# Mutating an antibody Fv against a HepT family toxin

The target was a HepT family RNase toxin from a type VII toxin-antitoxin system of Exiguobacterium.

Target sequence: MDNAVLHKIKTIENALRRIQDVYADAPNLLKDYTKLDSIIMNIQRACEASIDLSMYLVRTHKLGIPKSRRDGFRLLEEAHLIDVSLAISLINMIEFCRIAIHDDQAIDLNNLRKIINHQLEDFLTFILIVVQSDI

Starting Fv: VH: EVQLVESGGGLVQPGGSLRLSCAASGFTFRSSAMSWVRQAPGKGLEWVSVILPRGRTGYADSVKGRFTISRHNSKNTLYLQMNSLRAEDTAVYYCARNEAGLKVWGQGTTVTVSS VL: DIVMTQSPSFLSASVGDRVTITCRASQGVYSWVAWYQQKPGKAPKLLIYAYFWLQSGVPSRFSGSGSGTEFTLTISSLQPEDFATYYCQQFSSSLPYTFGQGTKLEIK

Numbering runs sequentially along each chain. Antibody residues are labelled heavy or light, and all others belong to the target. Every structure and outcome here came from prediction, with no affinity measured.

The site was mostly helical. Its hydrophobic residues included L6, I9, L16, L124, I127, L128 and V131, accompanied by polar E13, R17, Q20 and E121. The light chain made most of the starting helix contacts, the heavy chain met the loop from H80 to D83, and both reached I135. Each mutant was made from, and compared with, the incumbent, the best design so far.

## Heavy S to K at position 31, heavy G to M at 101, light A to K at 50

These mutations were strongly disfavored by the calculation. Heavy S31 had rested against D83 and light A50 against L124, while heavy G101 grazed L128. The mutant could not be placed reliably. Long side chains may have crowded the interface, but no single mutation could be blamed.

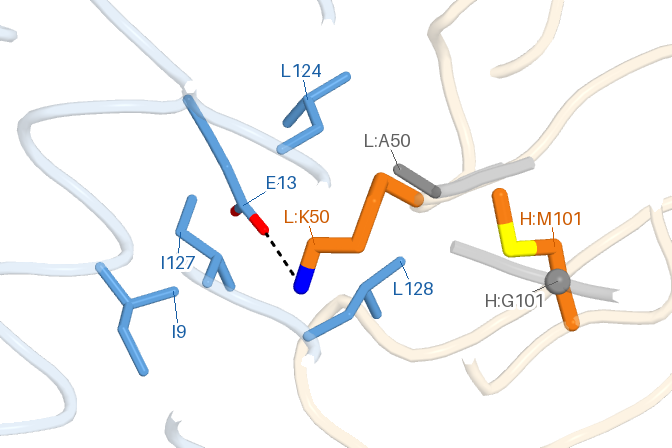
Light A to K at 50 and heavy G to M at 101 are shown near E13, L124 and L128, with old side chains gray, new ones orange and target residues blue. The close-ups each come from a single predicted structure, whose polar contacts are dashed; the text goes by what most predictions agree on, which may be fewer bonds.

## Light W to L at position 53

Predicted affinity decreased sharply with leucine. In CDR-L2, light W53 had lain against L16, Q20, L120, E121 and L124, and without it no dependable binding arrangement emerged. Leucine is also hydrophobic, but probably could not span the surface covered by the broad indole ring.

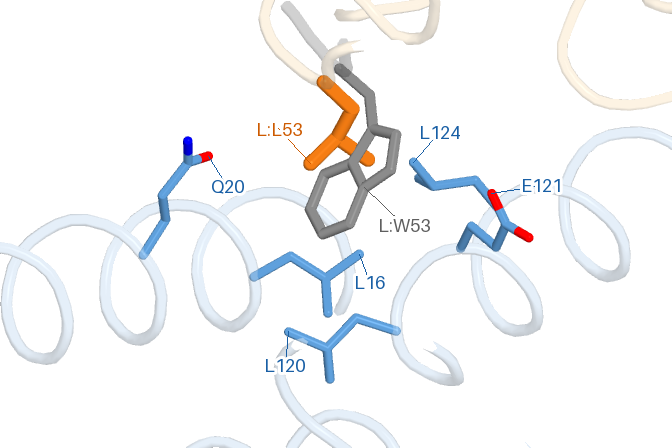
Light W to L at 53 is shown with L16, Q20, L120, E121 and L124.

## Light F to W at position 52

The calculation favored tryptophan, and this mutant became the incumbent. Light F52 had packed against R17. Light W52 kept that contact, reached L16 and formed a hydrogen bond with Q20. Indole offers more surface than a phenyl ring and carries an NH donor, which plausibly suited this partly polar patch.

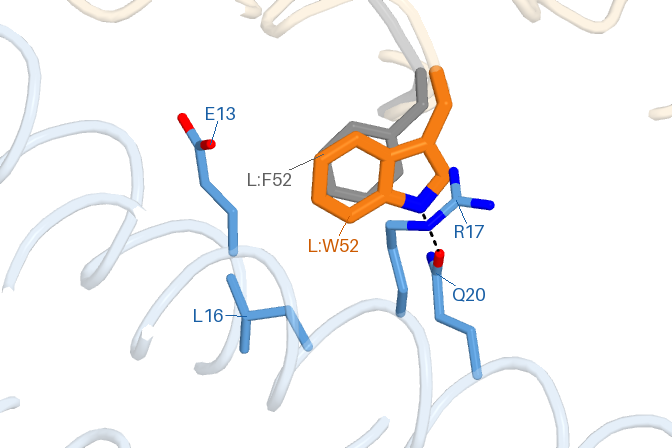
Light F to W at 52 appears beside E13, L16, R17 and Q20.

## Heavy A to N at position 33, light S to I at 92, light S to P at 93

Predicted affinity was essentially unchanged, so the incumbent stayed. All three original residues had only brushed the target. Heavy N33 now hydrogen-bonded to Q132 and light P93 packed against V131, D134 and I135, while light I92 made no lasting contact. Heavy L52 lost its packing with Q132, perhaps offsetting the gains.

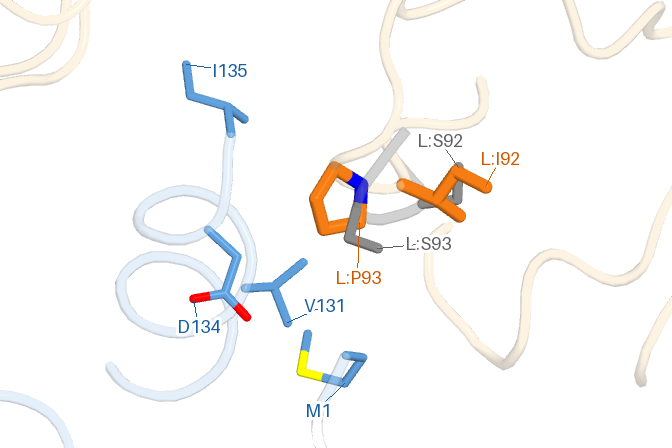
Light S to P at 93 and S to I at 92 are drawn with M1, V131, D134 and I135.

## Light S to R at position 31, S to D at 93, Y to R at 97

This combination caused a large decrease in predicted affinity. Light R31 replaced a hydrogen bond to E13 with a salt bridge, but sat near the positive R17. Light D93 brought negative charge close to D134, and light R97 gave up the tyrosine's packing against I135.

Elsewhere, heavy N98 and light W32 gained contacts, but heavy E99 approached the like-charged D83, light W32 left L6, and light W52 lost its bond to Q20. Repulsion and lost packing probably outweighed the additions.

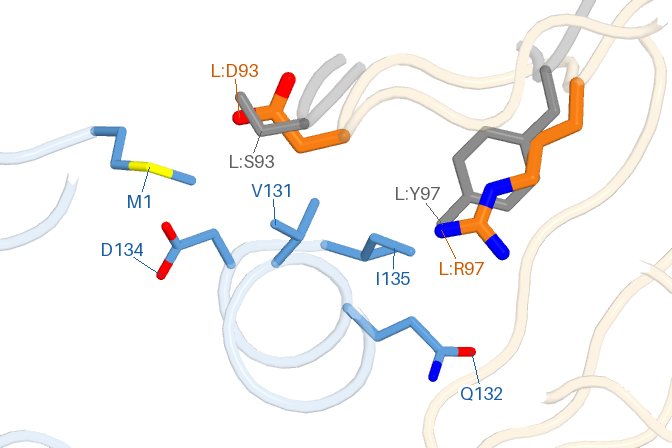
Light S to D at 93 and Y to R at 97 are shown near V131, Q132, D134 and I135.

## Heavy K to Y at position 103, light Y to T at 30, light W to E at 53

The calculation heavily disfavored this mutant. Heavy K103 had made no consistent contact, light Y30 had covered L6, and light W53 had occupied the patch around L16 and L124. No trustworthy pose remained. Replacing that tryptophan with a carboxylate near E121 was a likely cause, given the earlier leucine result, although the other mutations may have contributed.

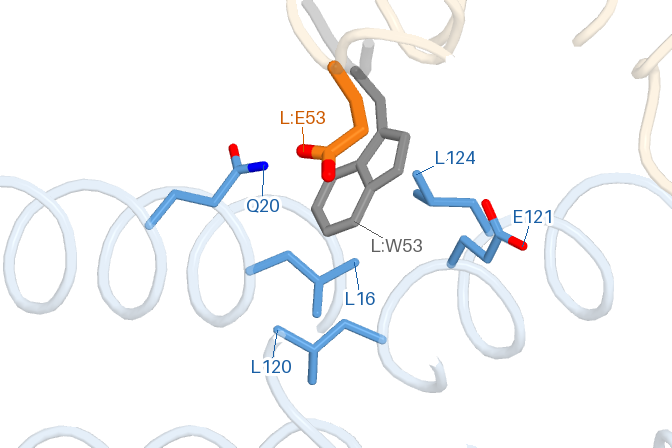
Light W to E at 53 is overlaid on the earlier design's pose, with L16, Q20, L120, E121 and L124.

## Light P to L at position 96

Leucine left predicted affinity about level and was not kept. Neither side chain at this CDR-L3 position engaged the target steadily. Other contacts shifted: light Y30 gained I9 and V131, for example, while light S31 lost its bond to E13 and light W32 left L6. These exchanges apparently balanced.

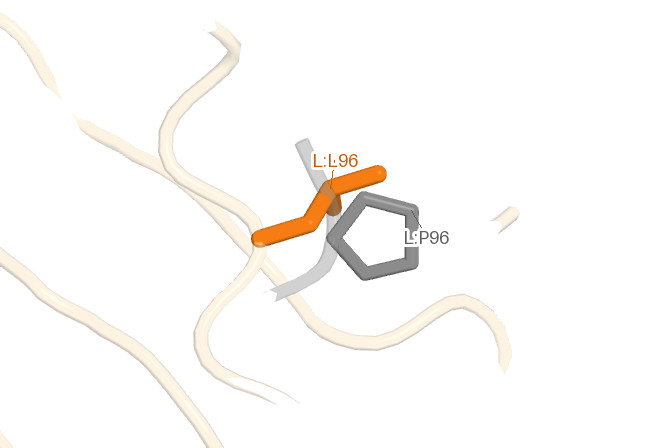
Light P to L at 96 is shown with no target residue near enough to draw.

## Heavy P to I at position 53, light Y to W at 49, light Y to F at 51

The calculation neither favored nor disfavored this set, and the incumbent remained. Heavy I53 gained packing against L81. Light W49 kept L124 and reached L128 but lost the hydrogen bond to E121, while light F51 packed against R17 instead of bonding to it. Light W32 gained a bond to E13 as light W52 lost its bond to Q20. New packing seemed only to compensate for the contacts surrendered.

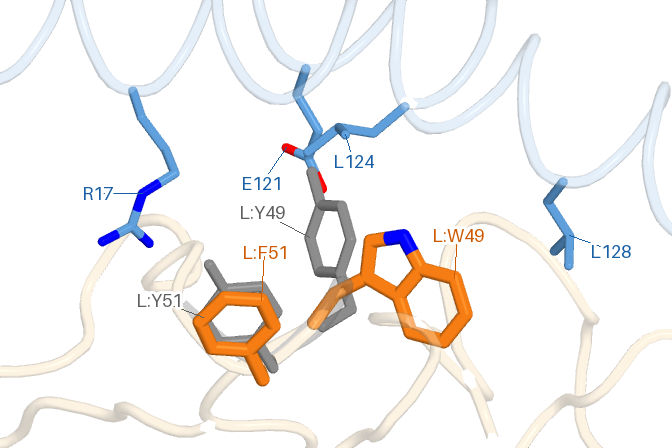
Light Y to W at 49 and Y to F at 51 appear with R17, E121, L124 and L128.

## Heavy R to L at position 54, heavy R to F at 56, light W to F at 32

Predicted affinity increased, and all three mutations entered the incumbent. Heavy L54 retained L81 and added H61. Heavy F56 still lay against I135, without the arginine's hydrogen bond to its backbone. Light W32 had contacted L6 and V131, whereas light F32 settled among I9, I127, L128 and V131. Light S93 also gained packing against D134. A better hydrophobic fit was a reasonable explanation, though the individual contributions could not be separated.

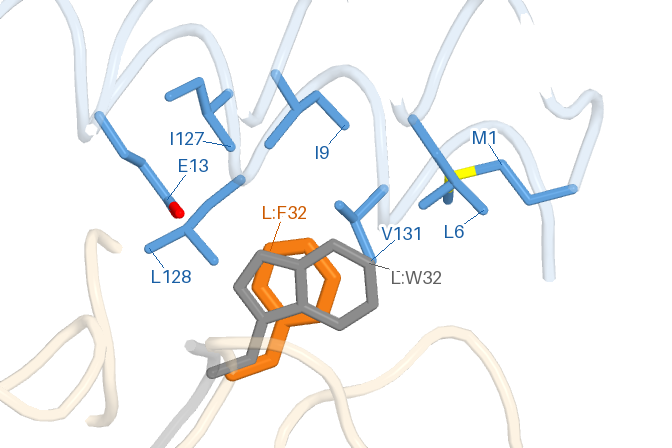
Light W to F at 32 is shown with L6, I9, I127, L128 and V131.

## Light W to F at position 52

Restoring phenylalanine was strongly disfavored by the calculation. Light W52 had by now packed against E13, L16, R17 and L124 and bonded to Q20, but light F52 retained only R17. Light S93 and light Y97 also lost their packing with D134 and I135. The reversal supported the value of indole's size and donor group in a second background.

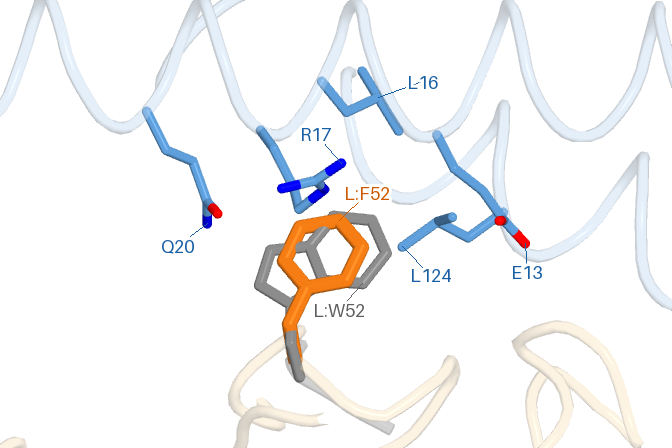
Light W to F at 52 is drawn with E13, L16, R17, Q20 and L124.

## Light Y to I at position 49

Isoleucine at this framework position increased predicted affinity and was carried forward. In the incumbent, light Y49 had packed only against L124, whereas light I49 met E121 as well. Salt bridges appeared from heavy K103 to E121 and from heavy R97 to D83, and light W53 hydrogen-bonded to E121. The smaller side chain may have helped indirectly, by letting polar partners approach each other.

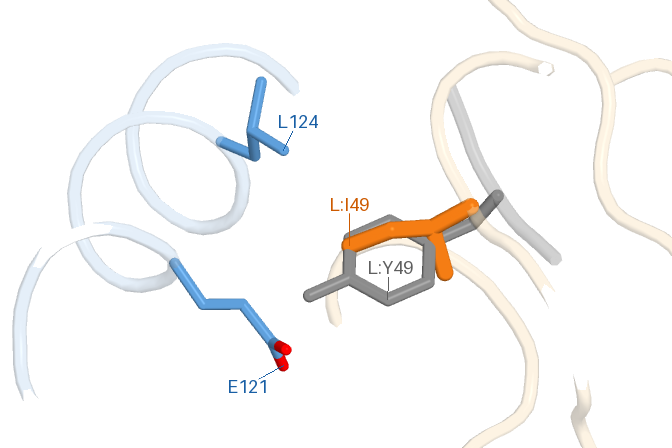
Light Y to I at 49 appears beside E121 and L124.

## Light F to S at position 32

With serine, predicted affinity decreased steeply. Light F32 had nestled against I9, I127 and V131, but light S32 held no stable contact, and light W52 lost L16. A small polar side chain presumably left this hydrophobic patch unfilled.

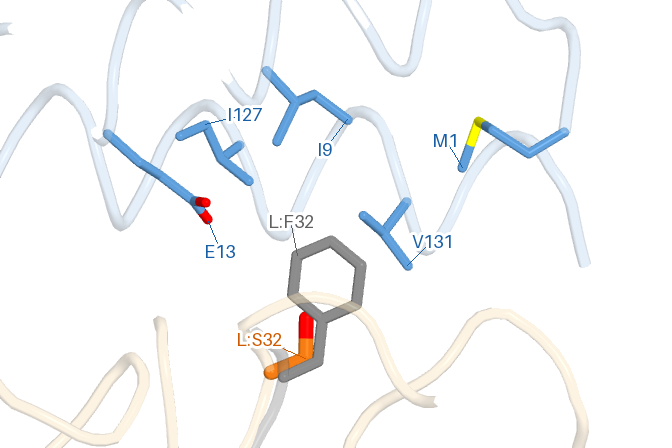
Light F to S at 32 is shown near I9, I127 and V131.

## Heavy L to F at position 52

Phenylalanine here was disfavored by the calculation. Heavy F52 kept the leucine's contact with Q132 and added I135. However, light W52 lost L16, light F91 lost L128 and light S93 lost D134. The bulkier ring may have gained local contact by unseating the light chain.

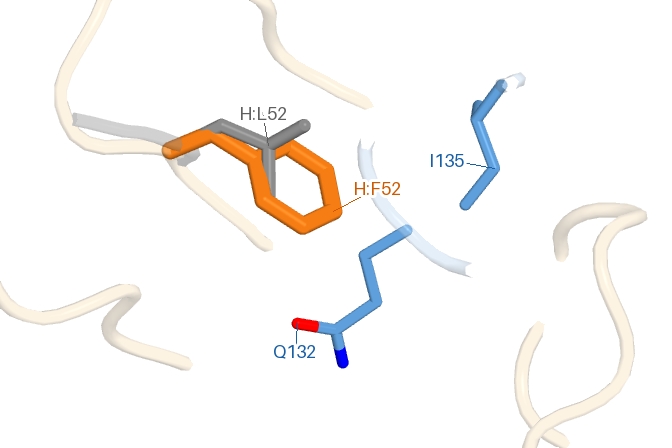
Heavy L to F at 52 is drawn with Q132 and I135.

## Heavy T to V at position 28

Valine made no appreciable difference to predicted affinity and was not adopted. Both side chains rested against D83. Because they have similar shapes, the result suggested that threonine's hydroxyl contributed little.

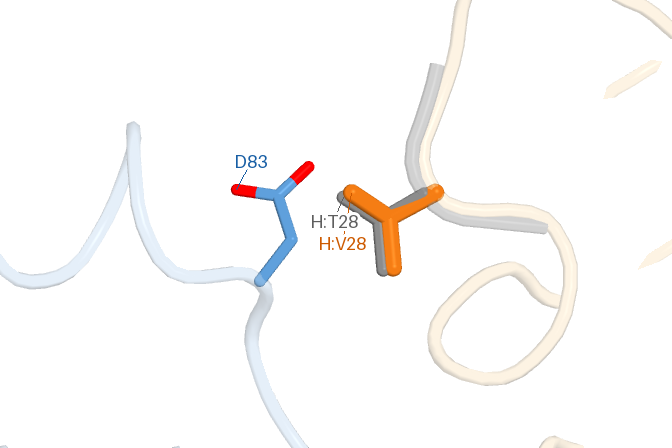
Heavy T to V at 28 appears beside D83.

## Heavy S to N at position 31, light F to L at 32, light L to K at 95

Together these mutations greatly decreased predicted affinity. Heavy N31 added hydrogen bonds to H80 and the backbone of I82. Light L32, however, kept only V131 of the phenylalanine's partners, and light K95 lost the leucine's contact with I135. Light W53 also slipped off L16. Lost hydrophobic packing probably dominated, and the effect of heavy N31 alone remained unknown.

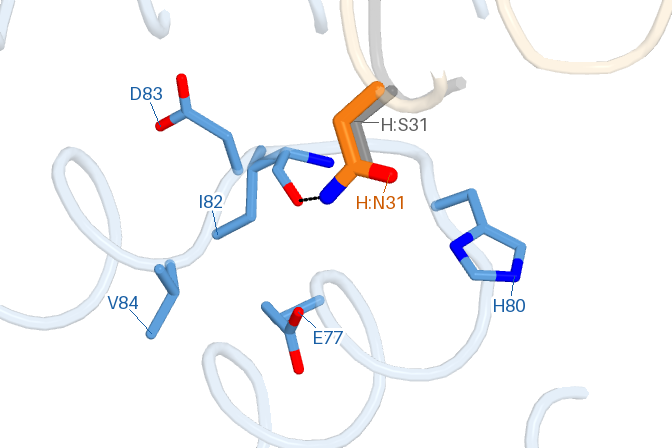
Heavy S to N at 31 is shown with H80, I82 and D83.

## Light A to I at position 50

Predicted affinity held roughly steady with isoleucine, leaving the incumbent in place. Light I50 added E13 and L128 to the alanine's contact with L124, while light F32 lost I127. The position accepted a larger nonpolar group, apparently at a neighbor's expense.

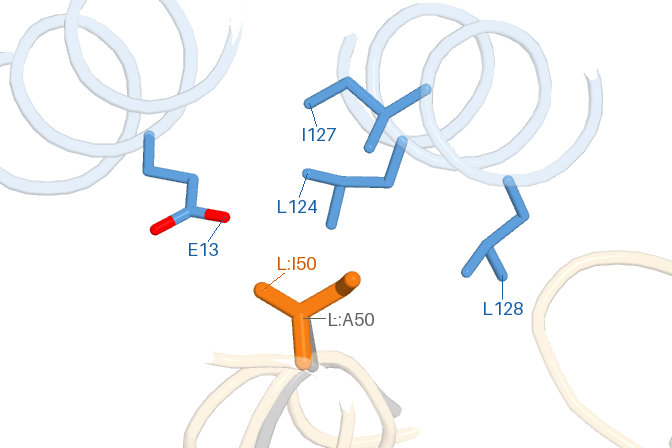
Light A to I at 50 is drawn with E13, L124, I127 and L128.

## The final design and what this target wants

The best design carried heavy R to L at position 54 and R to F at 56, with light W to F at 32, Y to I at 49 and F to W at 52. The calculation strongly favored it over the start and modelled its interface with confidence.

Final Fv: VH: EVQLVESGGGLVQPGGSLRLSCAASGFTFRSSAMSWVRQAPGKGLEWVSVILPLGFTGYADSVKGRFTISRHNSKNTLYLQMNSLRAEDTAVYYCARNEAGLKVWGQGTTVTVSS VL: DIVMTQSPSFLSASVGDRVTITCRASQGVYSFVAWYQQKPGKAPKLLIIAYWWLQSGVPSRFSGSGSGTEFTLTISSLQPEDFATYYCQQFSSSLPYTFGQGTKLEIK

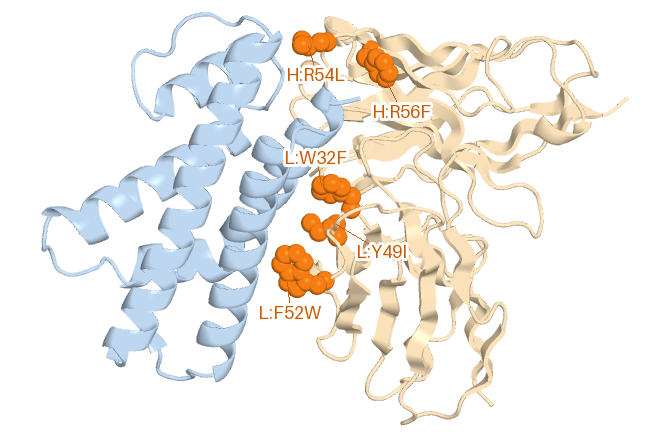
The whole final complex is shown with the target pale blue, the binder pale orange and side chains that differ from the start as orange spheres.

The predictions favored aromatic anchors on the light chain: tryptophan at 53 across L16, L120 and L124, tryptophan at 52 against R17 and bonded to Q20, and phenylalanine at 32 among I9, I127 and V131. They preferred isoleucine to tyrosine at light 49, accompanied by salt bridges from heavy K103 to E121 and heavy R97 to D83. Hydrophobic heavy L54 and heavy F56, facing L81 and I135, were favored as a group with light F32.

The predictions argued against shrinking the aromatic anchors or enlarging heavy L52 to phenylalanine. Combined mutants also suggested avoiding like charges near R17 and D134, and charged replacements for residues packed against L124 or I135. Extra local contacts often brought no predicted benefit when established ones were lost elsewhere.